User: A tryptophan sits in a loop beside the helical binding site on my target, a luciferase family protein from Nonomuraea.

Target: MAVPLSARGGGQTSYVERAKTEFGTWSVLAMTHAPDAVVFTVGDIEILRLIGRDTAHLHLTRPVLERLHEALAVSAHVHLATQEQDGWITLRLDTRADFDLLVALVSLAIKANTDPA

Starting minibinder: MSEKEREVLKQIKLFGAIAFELHGFDEENIRKIAKRFAKNVGMSLEEFKKEAEEAAKEYFKEV

Co-folded model of the target and the binder:
């Protein structure tokens, strides 16, 4: 007798899937599909790309990233990628804390990409 | 300090810096984010917000 349903609790839904659900409820964001990703825009500006089961690319802008770089670099939950030159970061979504950090950073990305200069 | 305490301090510092950059952003959304971080580190929301505000002041003070 197998009991597979108990094994699917909490640990089976990827954090990318949770992110799609969460950000899909945010009225300021528009969601679109690409072949290998789900993309969120504010206005016409792409700010978040969710890829696979565990990867998020996020547009913080260069000014914001430069101010936050030290705080982000010391976090065990953030994986800064080599694409930082355009104000983009890459986060790996392995834990609940990674997901909650993503929620905070998407809020910041929205503000950074909608505020007047 | 223990590894758990070190991780808590990292989360407080990180949220504090993010919240400072979110100045003027939707307060309801900021409050929801603070709740998530506080839950993750096992702190009350009020204590977490206090510690995060203090950490942000230090982070941006440039000492």

How do they meet?

Model: Nothing here is measured; all structures and outcomes are computed. The binder's first two helices cover a nonpolar patch including target Leu101, Ala104 and Leu108, with salt bridges to target Arg67 and Asp100. Each step mutates the baseline, the best binder so far.

User: Binder Lys10 grazes target Val74, and Ile18 rests on target Ala104 and Leu105. Which direction does binding move with Lys10→Phe and Ile18→Leu?

Model: Sharply downward, in the prediction. Phe10 settles against Val74, but Leu18 only skims the patch. Isoleucine's shape may fit better, though either mutation could be responsible.

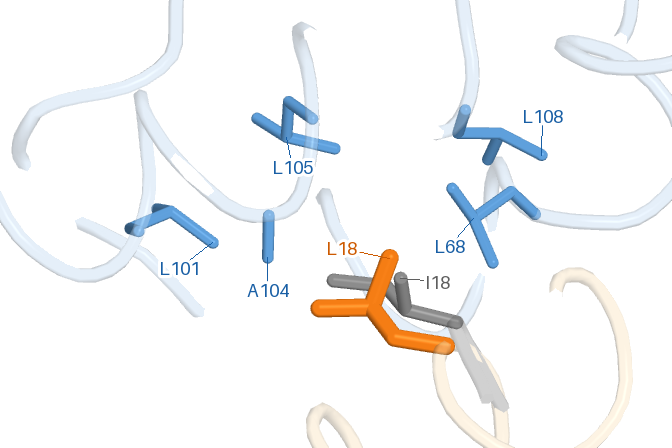
Ile18→Leu near target Ala104 and Leu105, with the old side chain gray, the new one orange and target residues blue. The close-ups each come from a single predicted structure, whose polar contacts are dashed; the description keeps to bonds found in a majority of the models.

User: Binder Glu7 has no stable contact, Leu22 meets target Ser107, Leu108 and Lys111, and Arg36 pairs with target Asp100. What affinity change is expected from Glu7→Lys, Leu22→Tyr and Arg36→Leu?

Model: A large decrease. No reliable pose emerges, but leucine cannot keep the salt bridge, and tyrosine may be too bulky.

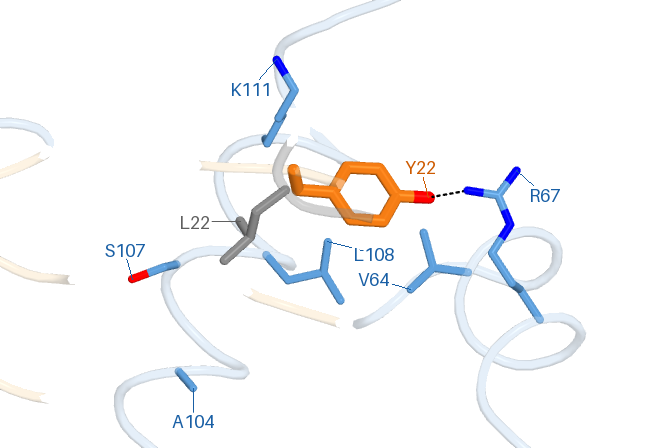
Leu22→Tyr near target Ser107, Leu108 and Lys111.

User: Binder Leu14 touches target Ala71, Leu72 and Leu101, while Phe60 brushes target Arg67 and Leu68. Is a variant with Leu14→Ile, Leu22→Gln and Phe60→Asp tighter or looser than the baseline?

Model: Far looser, as modelled, with its placement uncertain. Making two nonpolar side chains polar could contribute.

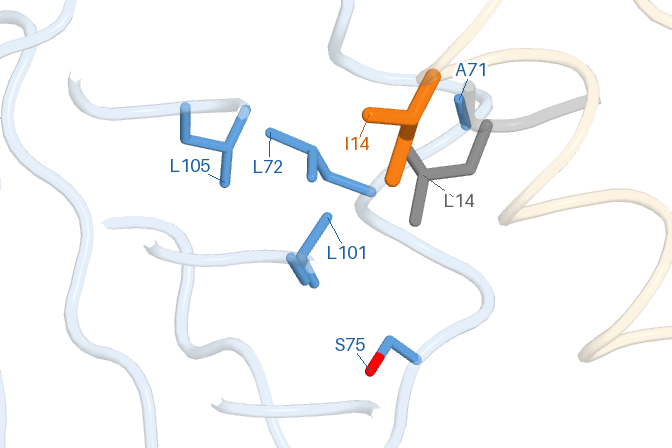
Leu14→Ile near target Ala71, Leu72 and Leu101.

User: Binder Asn29 hydrogen-bonds to target Ser107, and Ile33 lies against target Val103 and Ala104. How would you describe the impact of Asn29→Leu and Ile33→Leu?

Model: Strongly positive, by prediction, making this the new baseline. Leu33 keeps both partners, while Leu29 trades the hydrogen bond for glancing contact with target Trp26, Val103 and Ser107. Leucines may suit this largely nonpolar surface, though the contacts hardly explain so large a gain.

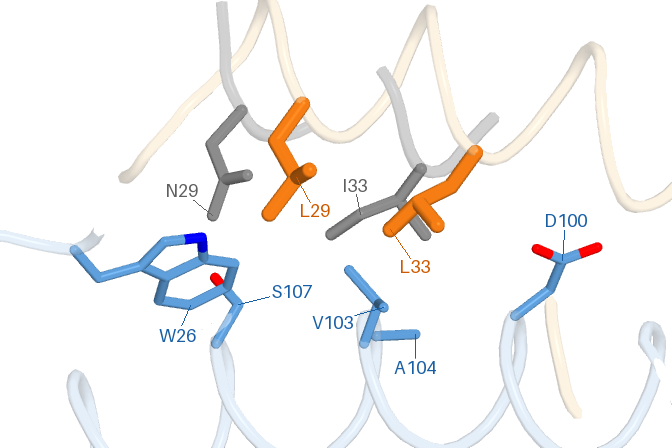
Asn29→Leu and Ile33→Leu near target Trp26, Val103, Ala104 and Ser107.

User: Binder Leu22 now touches target Ser107 and Leu108, and Arg36 pairs with target Asp100 near the like-charged target Arg96. Would Leu22→Tyr with Arg36→Val be preferred over the baseline?

Model: No, the baseline is predicted to bind far better. The variant has no dependable pose, and a bulky ring and a missing salt bridge are again the suspects.

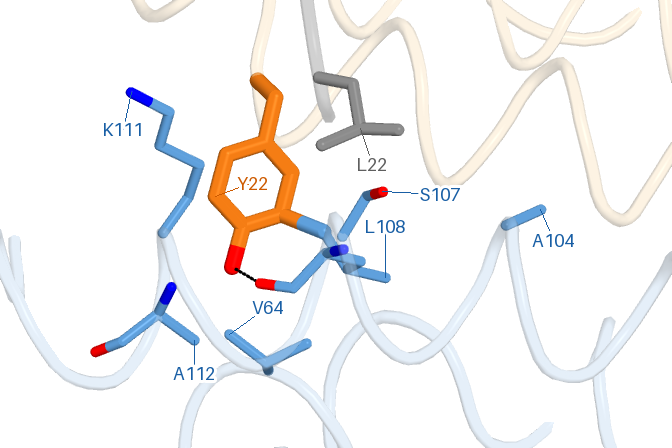
Leu22→Tyr beside target Ser107, Leu108 and Lys111.

User: Binder Leu14 still touches target Ala71, Leu72 and Leu101. Which way does binding move with Leu14→Met and Arg36→Ile?

Model: Steeply downward, as computed. Met14 loses Ala71, Ile36 touches target Asp100 without a salt bridge, and binder Ile18 leaves target Ala104. Both charge and fit may suffer.

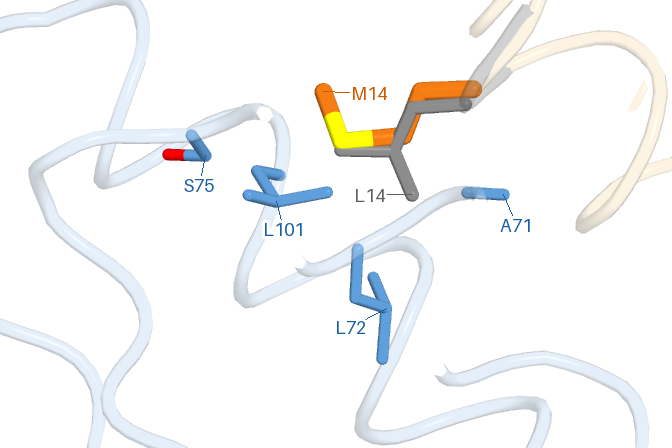
Leu14→Met near target Ala71, Leu72 and Leu101.

User: Binder Lys13 contacts target Ala71, Phe25 covers target Ile110 and Lys111, and Leu33 meets target Val103 and Ala104. What affinity change is expected from Lys13→Gly, Phe25→Ile and Leu33→Phe?

Model: A large drop. With no trustworthy pose, contacts cannot explain it, although glycine tends to destabilize helices.

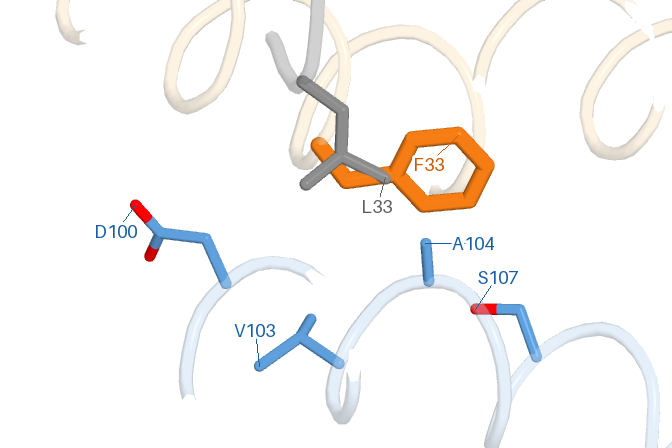
Leu33→Phe near target Val103 and Ala104.

User: Binder Lys10 hydrogen-bonds to the backbone of target Val74, Ile18 sits on target Ala104 and Leu105, and Phe37 on target Asp100 and Leu101. Do Lys10→Tyr, Ile18→Trp and Phe37→Tyr make binding tighter or looser?

Model: Much looser, the prediction says. The binder cannot be placed reliably; tryptophan may overfill the middle of the interface.

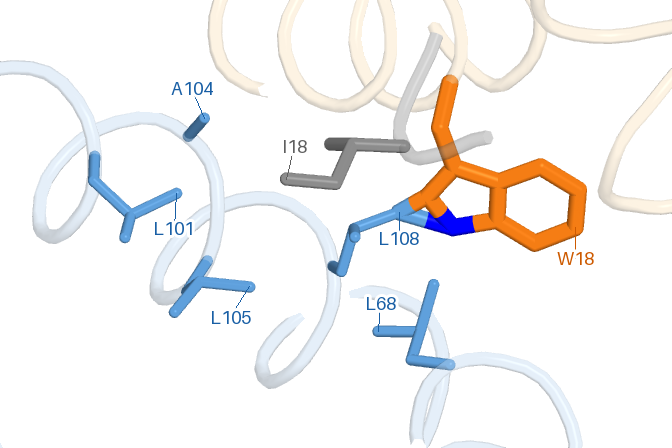
Ile18→Trp near target Leu68, Ala104 and Leu105.

User: Binder Leu29 only brushes the target, whereas Phe37 lies against it. What is the impact of Leu29→Phe and Phe37→Asn?

Model: Very negative, as predicted by the model. Phe29 contacts target Ser107, but Asn37 loses target Leu101 and scarcely reaches Asp100. Uncovering that leucine is a plausible cost.

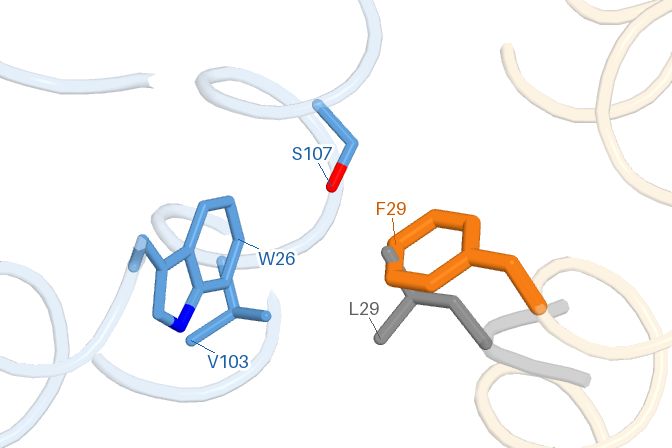
Leu29→Phe near target Trp26, Val103 and Ser107.

User: Would Lys10→Arg, Leu22→Ala and Leu33→Ala be preferred, where the old residues touch target Val74, Leu108 and Val103 respectively?

Model: No, modelled binding is far better for the baseline. Arg10 lacks the backbone hydrogen bond, Ala22 hardly reaches the target, and Ala33 keeps only target Ala104. Binder Phe25 also loses its partners. The alanines are probably too small.

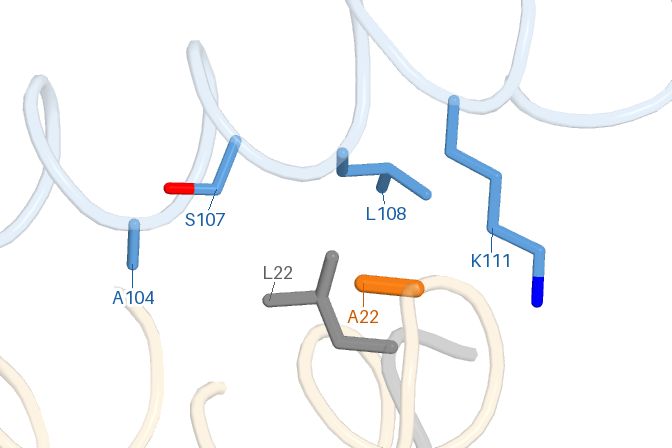
Leu22→Ala near target Ser107, Leu108 and Lys111.

User: Binder Leu14 meets target Ala71, Leu72 and Leu101, Arg36 pairs with target Asp100, and Leu45 has no lasting contact. Where does binding go with Leu14→Ile, Arg36→Lys and Leu45→Val?

Model: Upward, by prediction, and all three join the baseline. Ile14 shifts to target Val74 and Ser75, and binder Lys13 gains Val74. Lys36 touches Asp100 without a salt bridge, so positive charge nearby may suffice. Ile14 also appears in an earlier losing variant, which suggests its companions matter.

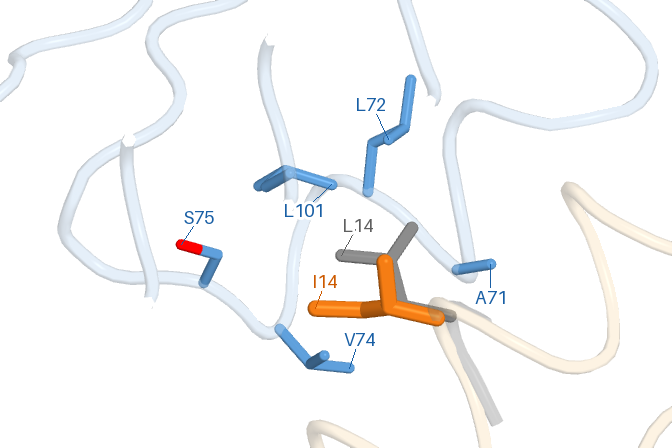
Leu14→Ile near target Ala71, Val74 and Ser75.

User: Binder Ala17 grazes target Leu68 and Ala71, and Leu33 remains on target Val103 and Ala104. What affinity change is expected from Ala17→Pro and Leu33→Phe?

Model: A large decrease. Pro17 touches Ala71, but Phe33 has no stable partner and binder Lys13 loses its contacts. Proline may distort the first helix, and the ring may fit poorly.

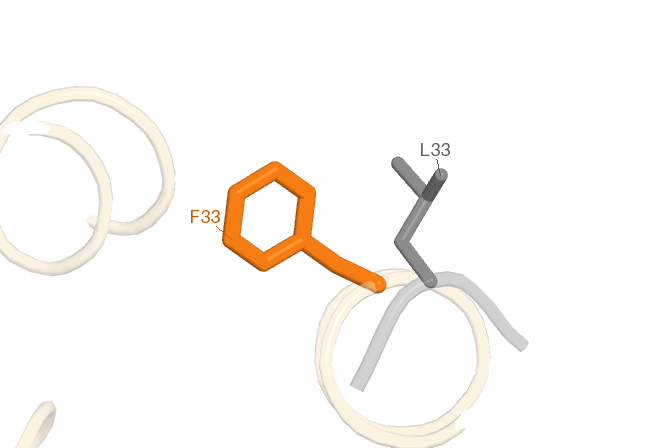
Leu33→Phe, with the old binder laid onto the new pose and no target residue close enough to draw.

User: Neither binder Ala19 nor Val63 touches the target consistently. Is the variant with Ala19→Ser and Val63→Leu tighter or looser?

Model: Neither; predicted affinity roughly matches the baseline, which stays. Leu63 reaches target Arg67, but a contact from the chain's end may be worth little.

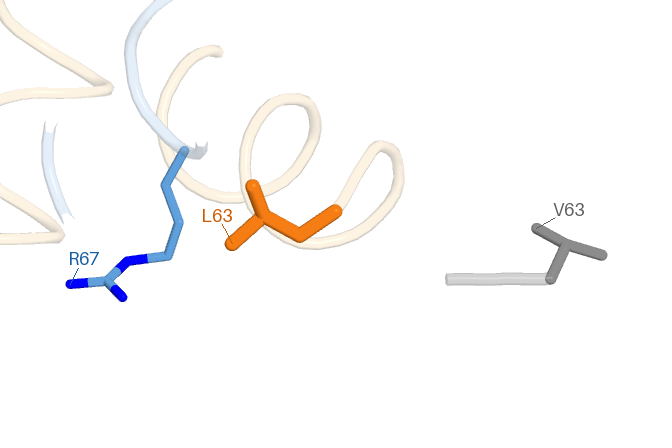
Val63→Leu near target Arg67, with the old binder laid onto the new pose.

User: Binder Leu22 lies against target Ser107, Leu108 and Lys111, while Arg31 has no regular partner. What is the impact of Leu22→Met, Arg31→Glu and Val63→Leu?

Model: Negligible, as computed, so none is kept. Met22 holds the same partners, and Leu63 again meets target Arg67. Flexible, nonpolar methionine seems able to replace leucine.

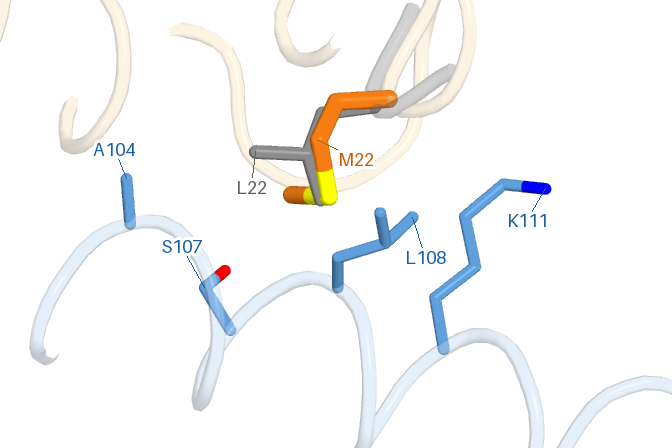
Leu22→Met near target Ser107, Leu108 and Lys111.

User: Binder Phe25 covers target Ile110 and Lys111. Binder Tyr59 lies along target Arg67, Leu68, Glu70 and Ala71, hydrogen-bonding to the backbone there. Would Phe25→Trp with Tyr59→Leu be preferred?

Model: No, the baseline is expected to bind better. Trp25 keeps only Lys111, and Leu59 only Glu70, without the hydrogen bonds. These losses apparently outweigh a new salt bridge from binder Lys13 to Glu70.

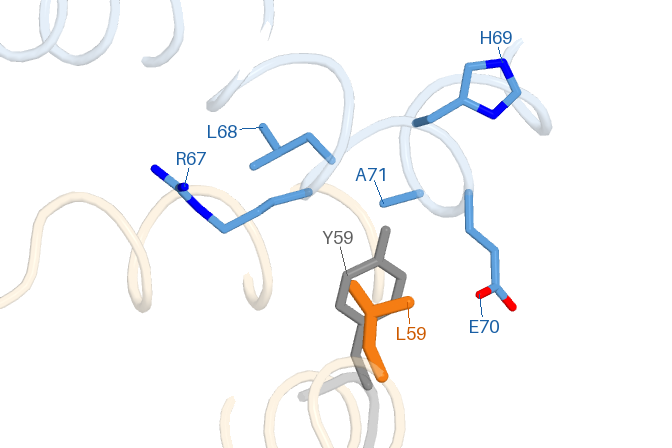
Tyr59→Leu near target Arg67, Glu70 and Ala71.

User: Binder Lys50 and Val63 lack steady contacts, unlike Leu22. Which direction does binding move with Leu22→Met, Lys50→Arg and Val63→Leu?

Model: Nowhere much in the prediction, so the baseline stands. Met22 keeps target Ser107 and Leu108 but not Lys111, and Leu63 touches target Arg67. These conservative changes seem to be tolerated.

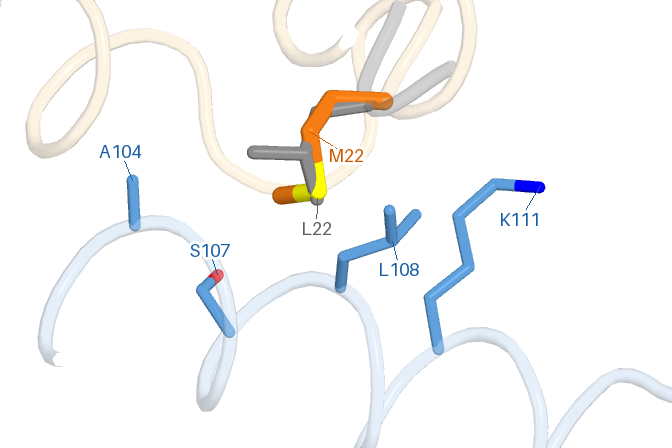
Leu22→Met beside target Ala104, Ser107 and Leu108.

User: Which design is best overall?

Model: The one carrying Leu14→Ile, Asn29→Leu, Ile33→Leu, Arg36→Lys and Leu45→Val. It is predicted to bind far better than the start, with a confidently modelled interface.

Sequence: MSEKEREVLKQIKIFGAIAFELHGFDEELIRKLAKKFAKNVGMSVEEFKKEAEEAAKEYFKEV

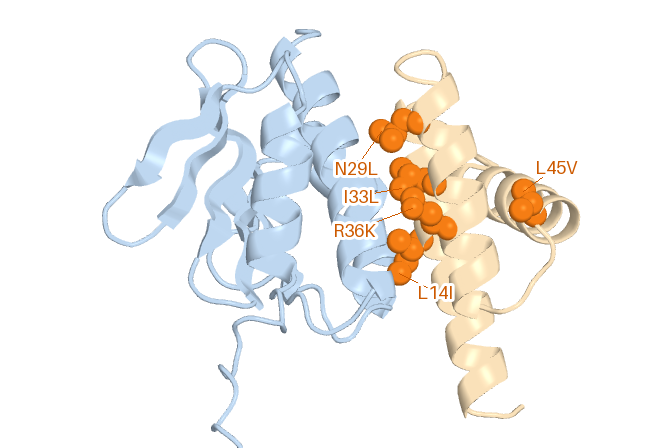
The whole final complex, target pale blue and binder pale orange, with side chains that differ from the start as orange spheres.

User: What does this target want from a binder?

Model: The predictions favor medium-sized nonpolar side chains along the target helix from Val103 to Leu108: binder Ile18, Leu33, and leucine or methionine at 22, with Leu29 at the rim. Binder Phe25 and Phe37 cover either end, at target Ile110 and Leu101, and Ile14 meets target Val74 and Ser75.

Around that core, they favor binder Glu21 paired with target Arg67, Tyr59 bonded to the target backbone, and Asn40 plus a positive residue at 36 beside target Asp100.

Because mutations come in groups, individual blame is an inference. Still, the predictions argue against aromatic rings at binder positions 18, 22 and 33, alanine at 22 and 33, nonpolar residues at 36, glycine or proline in the first helix, and replacing Phe25, Phe37 or Tyr59.